# A minibinder on the sheet edge of a CarD family regulator

The binder covers an exposed β-strand of its target, a CarD family transcriptional regulator from Gehongia tenuis, together with the neighbouring loops and helices. This surface offers backbone groups for strand pairing and hydrophobic patches bordered by charged side chains.

Target sequence: MLPVGSKIAYPMYGAGIVEGVEEKEILGERRLYYILRFSIDDLQVMVPVTNEQKVGLRCICGEEELEEVLRLLQEPWEPVSDNWTHRYRENFERMKSGVLLDVARVYKELCGLDHKKSLSTGDRKMMGTAQRILVSEIALVKNIPLEDAEKVLSDAV

Starting binder, 66 residues: RKTEEEVFQELSPEQRRLIRPDPGSIEPPDPDVVLIRLIRNENPDGSDSYALKIFYNGRWYRAELN

The predicted pose of the binder on its target:
Amino acid sequence: MLPVGSKIAYPMYGAGIVEGVEEKEILGERRLYYILRFSIDDLQVMVPVTNEQKVGLRCICGEEELEEVLRLLQEPWEPVSDNWTHRYRENFERMKSGVLLDVARVYKELCGLDHKKSLSTGDRKMMGTAQRILVSEIALVKNIPLEDAEKVLSDAV
Amino acid sequence: RKTEEEVFQELSPEQRRLIRPDPGSIEPPDPDVVLIRLIRNENPDGSDSYALKIFYNGRWYRAELN
Repeated sequence: MLPVGSKIAYPMYGAGIVEGVEEKEILGERRLYYILRFSIDDLQVMVPVTNEQKVGLRCICGEEELEEVLRLLQEPWEPVSDNWTHRYRENFERMKSGVLLDVARVYKELCGLDHKKSLSTGDRKMMGTAQRILVSEIALVKNIPLEDAEKVLSDAV
Repeated sequence: RKTEEEVFQELSPEQRRLIRPDPGSIEPPDPDVVLIRLIRNENPDGSDSYALKIFYNGRWYRAELN
């Protein structure tokens, strides 16, 4: 069971903190819930403790993995497929995986496309989601304010 | 300051009556998870409007706060 104060990540929603573990009655059933806070989005999430693995909760990455992510973002941008539908589906699966390197690949790809031409509405929304996921985890891994994490990300890309 | 759950629990009967479905997620979360997000919008006159976006029992809802 994750202790209060644990720094965690939730696929699609980014990194947050366990604020509490509370018994709550929801839908007529009393269960024990993690109370999670994701500050970047003013979001509170309640996850049954028994569903921790099912929903894909993980501890935030270490400094070594974060350095790998930042290094990937700094690599030269490579051309992408013109097949928008296939690319969008692949990127969506990468986002759902909860793997930070995969989210970084999506973000890097979409930033490169945005530089060359206007993104579709779907791509721009996905780029924003990837940005918030990365910023939130950088902030918690480095223990810095969100504003500083935003700069770390923008400097790396 | 109040948590998003506390804001949700303190809704008036009128506010609760106005809660409406708000589908928007392509991939819904696990139906046993509850998500509550506070949304701020700036009105044309410069004031703020607030809403909650809520995922509960497998469905998204929206509750206007003012």

All structures and effects on binding described here are computed rather than measured, and they may be mistaken.

The binder's first strand, residues 34 to 38, pairs with the target's strand from Asp42 to Met46. The loop before it, the N-terminal helix and the end of the second strand supply further contacts. Each step alters the parent, the best design so far. Residues belong to the binder unless assigned to the target.

## The loop leading into the first strand

For the E27D variant, the predicted affinity declines. Glu27 lies against target Phe92 and forms a salt bridge with target Lys96, whereas Asp27 holds no steady contact. Aspartate keeps the charge but is one methylene shorter, so the likely problem is reach. The parent stays.

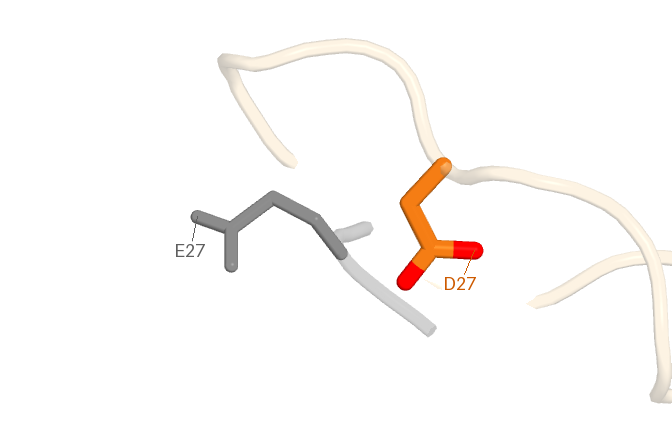
E27D, with the old binder laid onto the new pose and no target residue close enough to draw; close-ups show old side chains in gray, new ones in orange and target residues in blue. The close-ups each come from a single predicted structure, whose polar contacts are dashed; only those that persist from model to model count as bonds in the text.

According to the structural model, I26E with D30K decreases binding. Ile26 gives up its contact with target Phe92. Asp30 had rested on target Lys54 and Val55, forming a salt bridge with the lysine; Lys30 lies against target Tyr10 instead, and the binder shifts. Charge repulsion is plausible, but either substitution could be responsible. Neither is kept.

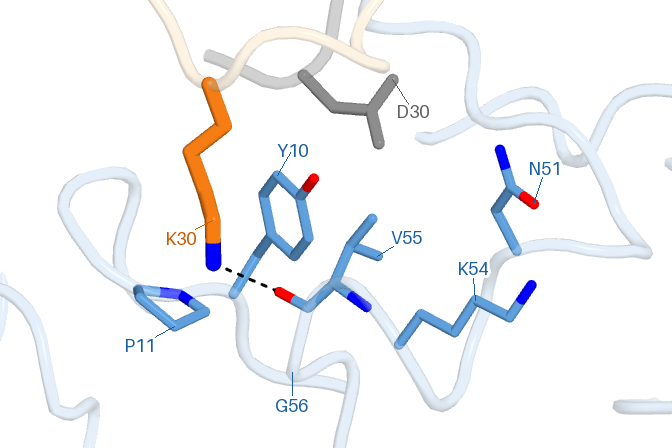
D30K with target Tyr10, Asn51, Lys54 and Val55.

T3Y with I26D makes predicted binding much weaker. Near the N-terminus, Tyr3 leans on target Arg37, which Thr3 only grazed, while Asp26 trades target Phe92 for a salt bridge with target Lys125. However, the binder shifts and Glu4 loses its salt bridge to target Arg37. The new contacts apparently fail to compensate, and the parent stays.

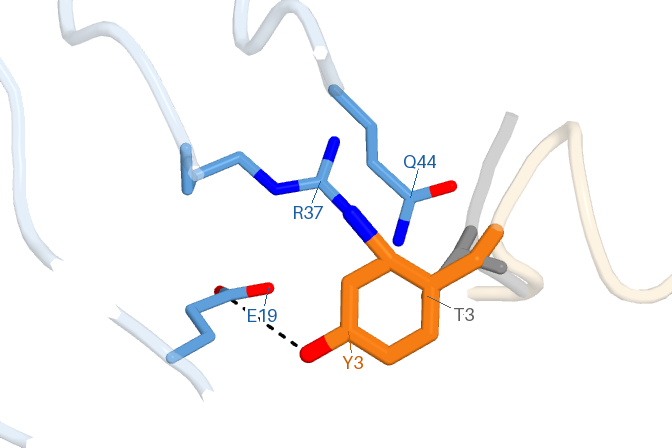
T3Y with target Glu19, Arg37 and Gln44.

Given D32E and L35F, the model would expect essentially unaltered binding. Glu32 preserves the salt bridge to target Arg31 and the hydrogen bond to target Asn51, but leaves target Pro48. In the strand, Phe35 retains leucine's contacts with target Tyr13, Leu43 and Val45 and adds target Tyr10. Both keep their chemical character, which may explain the tolerance. Neither is adopted.

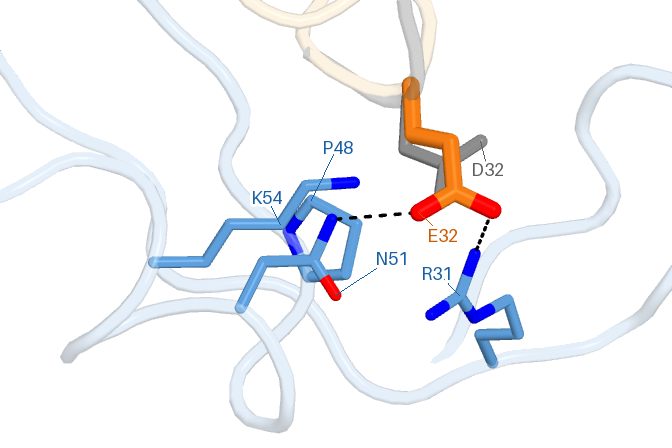
D32E with target Arg31, Pro48, Asn51 and Lys54.

Predicted affinity after P29E stands above that of the parent. Pro29 only brushes target Tyr10 and Tyr13, whereas Glu29 forms a salt bridge with target Lys96. The loop also rearranges: Ile26 and Glu27 leave target Phe92, Pro28 settles against target Tyr13, and Ile26 makes a backbone hydrogen bond to that tyrosine. Both the charge pair and the release of proline's backbone constraint may help. This variant becomes the parent.

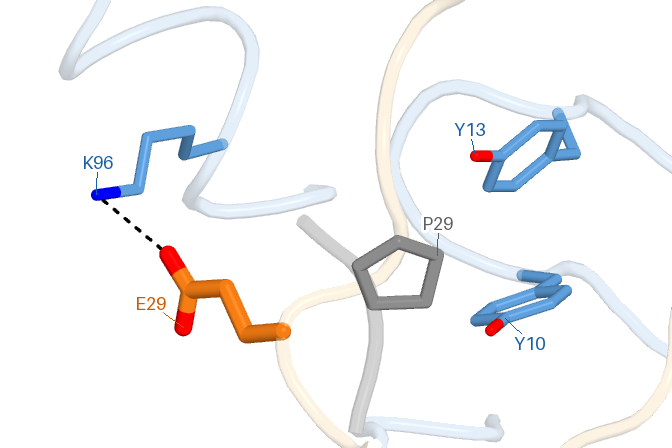
P29E with target Tyr10, Tyr13 and Lys96.

## The paired strand and its neighbours

For the variant with E4P and I36L, the computed affinity improves. In the helix, Glu4 had paired with target Arg37 but sat near the like charge of target Asp42; Pro4 rests on target Gln44 instead. Leu36 keeps isoleucine's backbone hydrogen bond to target Gln44, while Arg37 and Leu38 gain hydrogen bonds to target Asp41 and Asp42, respectively. Reduced repulsion and closer strand pairing are both possible causes. The two substitutions are carried forward together.

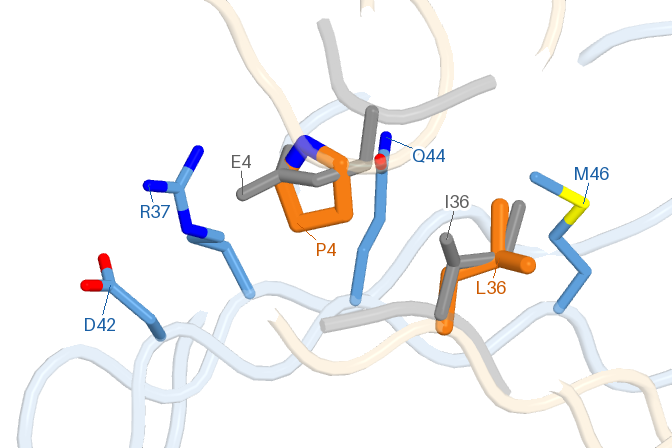
E4P and I36L with target Arg37, Asp42, Gln44 and Met46.

According to the model, L36H with Y56L decreases binding. His36 maintains the backbone bond to target Gln44, but Leu38 loses its packing against target Asp42. In the second strand, Tyr56 covers target Ile26 and Leu27, while Leu56 reaches only the latter. This step alone cannot assign the loss to either change, and the parent stays.

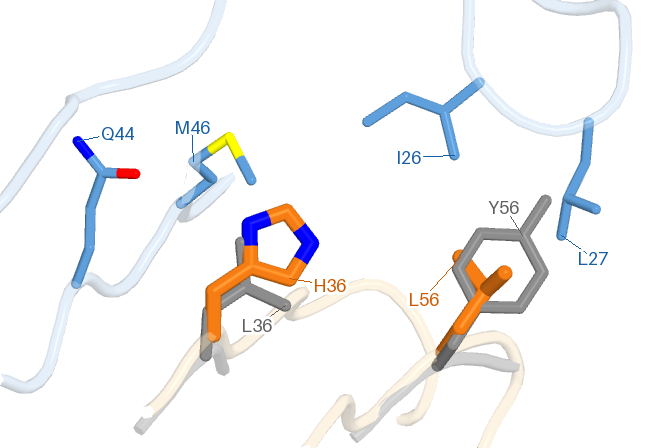
L36H and Y56L with target Ile26, Leu27, Gln44 and Met46.

L36V makes predicted binding much weaker. The backbone bond to target Gln44 survives, and the only loss is again the packing of Leu38 on target Asp42. The contacts do not explain so large an effect, although the shorter, β-branched valine may fit less well beside target Gln44 and Met46. Leu36 is retained.

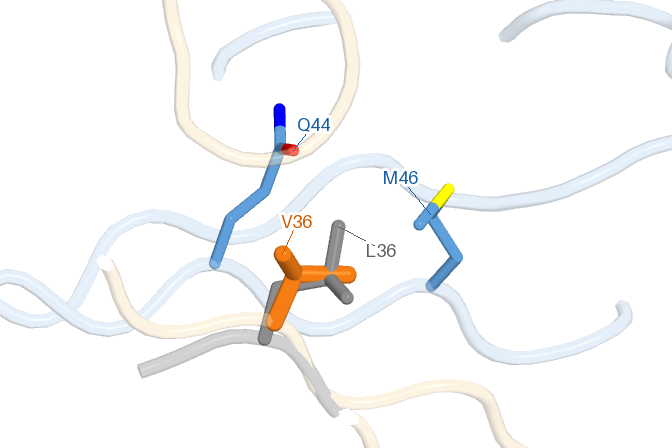
L36V with target Gln44 and Met46.

Given E27N and L35W, the model would expect binding to be about the same. Glu27 now only skims target Tyr13, so little is lost when Asn27 makes no steady contact. Trp35 keeps leucine's three partners and both touches and hydrogen-bonds to target Tyr10, but Ile26 and Pro28 lose packing contacts. Gains and losses may cancel, and the parent stays.

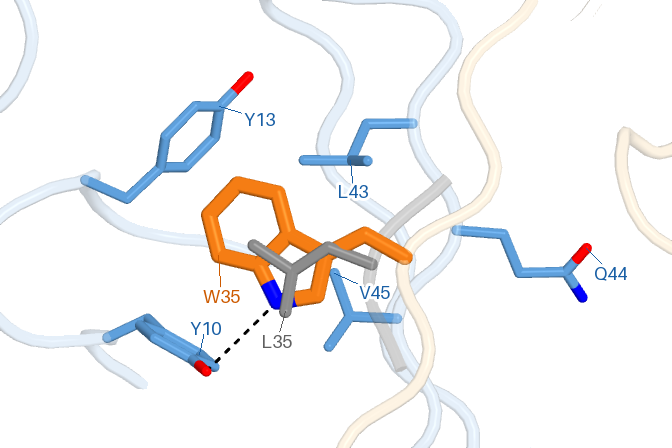
L35W with target Tyr10, Tyr13, Leu43 and Val45.

Predicted affinity after D30F and R37W stands far below that of the parent. Phe30 still lies on target Lys54 and Val55, but lacks aspartate's salt bridge to the lysine and hydrogen bond to target Asn51. Trp37 exchanges arginine's salt bridge and hydrogen bond with target Asp41 for packing on target Tyr13, Asp42 and Leu43. Aromatic bulk seems a poor replacement for these two charge pairs, and the variant is set aside.

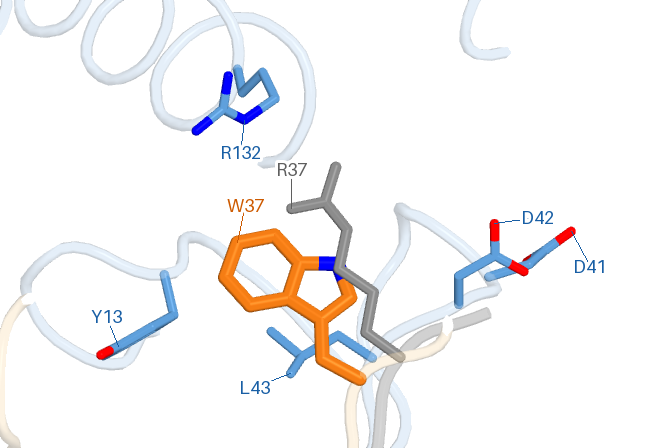
R37W with target Tyr13, Asp41, Asp42 and Leu43.

For the L36D variant, the predicted affinity declines sharply. The backbone bond at position 36 persists, but Glu5 loses its own backbone bond to target Gln44, and Pro28 leaves target Tyr13. Aspartate favours strands poorly and is probably costly to shield from water beside target Met46. Since valine also fares badly, both shape and hydrophobicity appear to matter here. Leu36 stays.

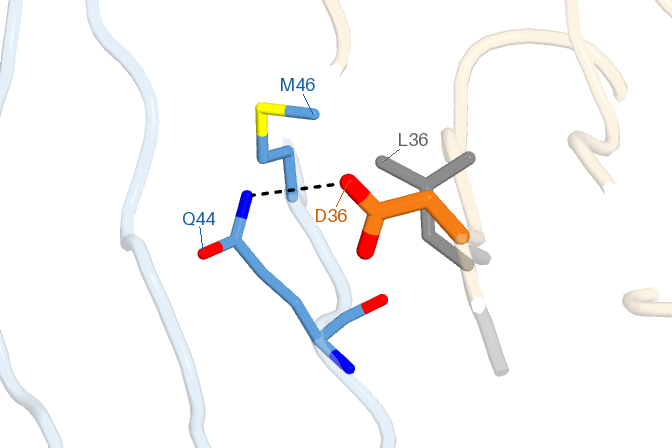
L36D with target Gln44 and Met46.

## The N-terminus and the approach to the strand

According to the structural model, T3S with G24D increases binding. Ser3, like threonine, barely reaches target Arg37 and Gln44, and loop position 24 has no steady contact before or after. Glu5 gains a further hydrogen bond to target Gln44, but the contacts do not reveal which substitution helps. Both enter the parent.

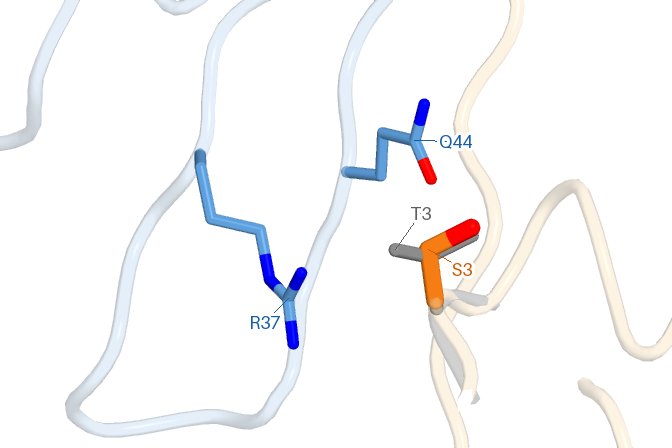
T3S with target Arg37 and Gln44.

S3V with E27D makes predicted binding much weaker. Ser3 and Glu27 touch the target only lightly in the parent, yet the variant cannot be placed on it reliably, so the cause remains unclear. Neither substitution is kept.

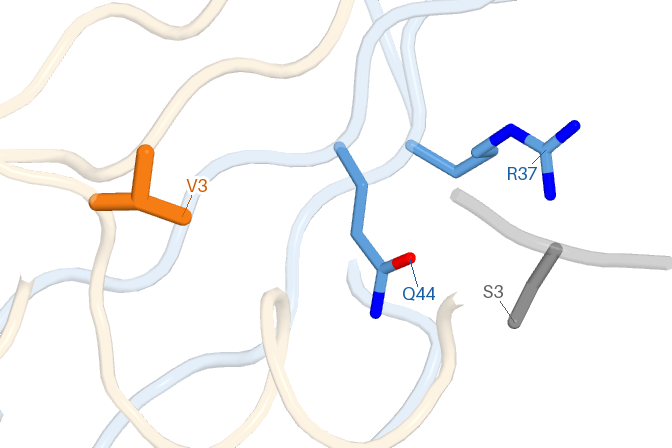
S3V with target Arg37 and Gln44, the variant laid onto the earlier design's pose.

Given S25M and V34S, the model would expect greatly diminished binding, and again it finds no dependable arrangement. In the parent, Ser25 merely grazes target Lys125, whereas Val34 nestles against target Ile26 and Met46 and pairs with the methionine's backbone. Loss of this hydrophobic strand residue is the likelier cause, though it is not isolated. The parent stays.

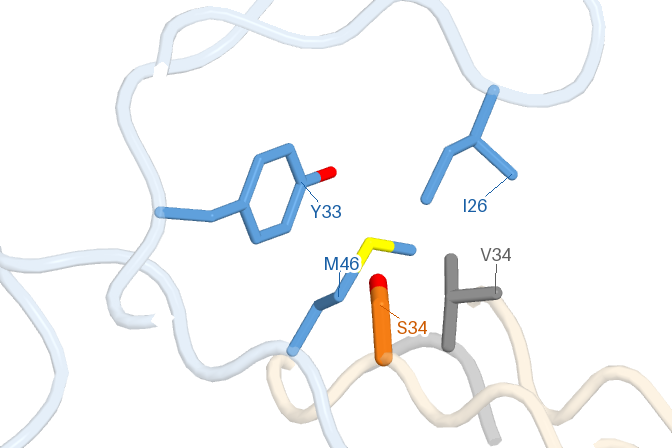
V34S with target Ile26, Tyr33 and Met46.

Predicted affinity after D32L and V34M stands far below that of the parent. Leu32 gives up the salt bridge to target Arg31 and moves against target Asn51, Lys54 and Val55. Met34 keeps valine's contacts and adds target Tyr33, but the binder shifts, and Pro4, Glu5 and Ile26 lose packing. The missing charge or the longer side chain may unseat it. Both are discarded.

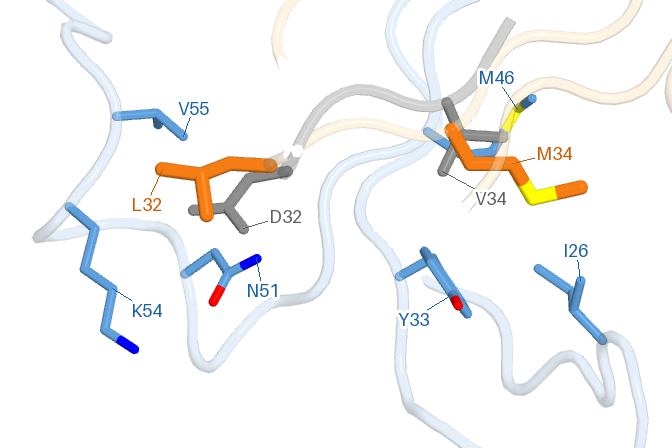
D32L and V34M with target Ile26, Tyr33, Met46, Asn51, Lys54 and Val55, the old binder laid onto the new pose.

## Hydrophobic contacts on and beside the strands

For the variant with V33S and Y56N, the computed affinity declines. Val33, just before the first strand, rests on target Val47, and Tyr56 on target Ile26 and Leu27. Their smaller, polar replacements only skim these residues, probably leaving hydrophobic surface poorly covered. The parent stays.

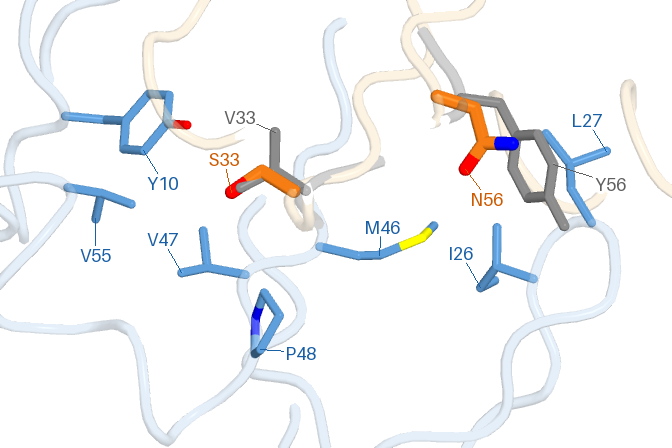
V33S and Y56N with target Ile26, Leu27, Val47 and Pro48.

According to the model, Y56L leaves binding essentially unaffected, although Leu56 makes only glancing contact with target Ile26 and Leu27. Tyrosine's packing therefore seems dispensable, which points towards His36 and Ser33 as the liabilities in the earlier pairs, though neither is tested alone. Tyr56 is retained.

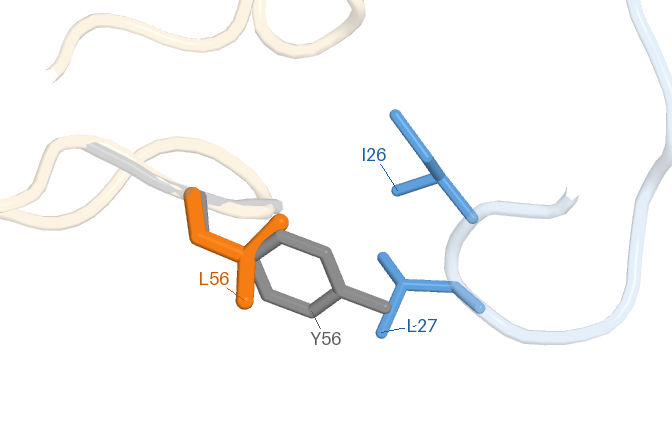
Y56L with target Ile26 and Leu27.

L35I makes predicted binding no different to speak of. Ile35 meets the same target residues as leucine: Tyr13, Leu43 and Val45. Together with the phenylalanine and tryptophan variants, this suggests a patch that accepts varied hydrophobic shapes. Leu35 stays.

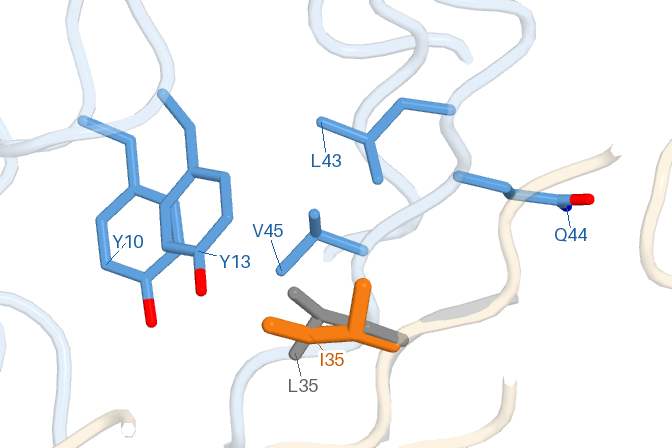
L35I with target Tyr10, Tyr13, Leu43 and Val45.

## The complex as a whole

The best design carries T3S, E4P, G24D, P29E and I36L. Its predicted binding is far better than that of the starting binder, and its interface is modelled with confidence.

Final sequence: RKSPEEVFQELSPEQRRLIRPDPDSIEPEDPDVVLLRLIRNENPDGSDSYALKIFYNGRWYRAELN

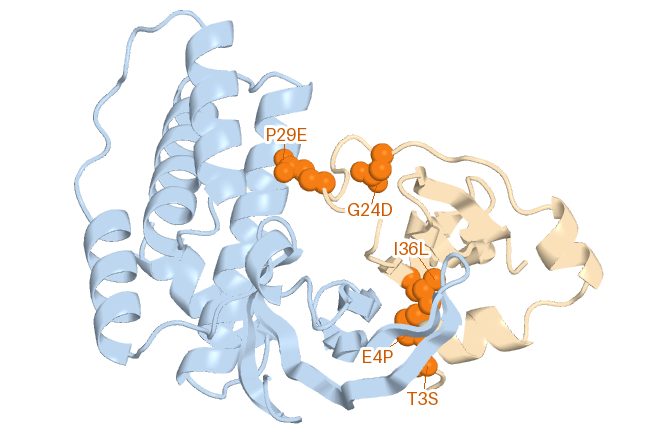
The final complex, with the target in pale blue, the binder in pale orange and side chains that differ from the start as orange spheres.

The predictions favour a strand paired with target Asp42, Gln44 and Met46, with leucine at position 36 rather than valine, aspartate or probably histidine. Valines at 33 and 34 cover the adjoining hydrophobic surface. Position 35 accepts several large hydrophobic residues without evident gain, and position 56 tolerates leucine.

Around this core, they favour complementary charges: Glu29 facing target Lys96, Asp30 facing target Lys54, an acid at 32 facing target Arg31, and Arg37 facing target Asp41. At the N-terminus, Pro4 and Glu5 engage target Gln44, with a small polar residue at 3. The changes to avoid, on evidence largely from paired substitutions, are removing or reversing those charges, placing an acid at 26, and making positions 33 or 34 polar.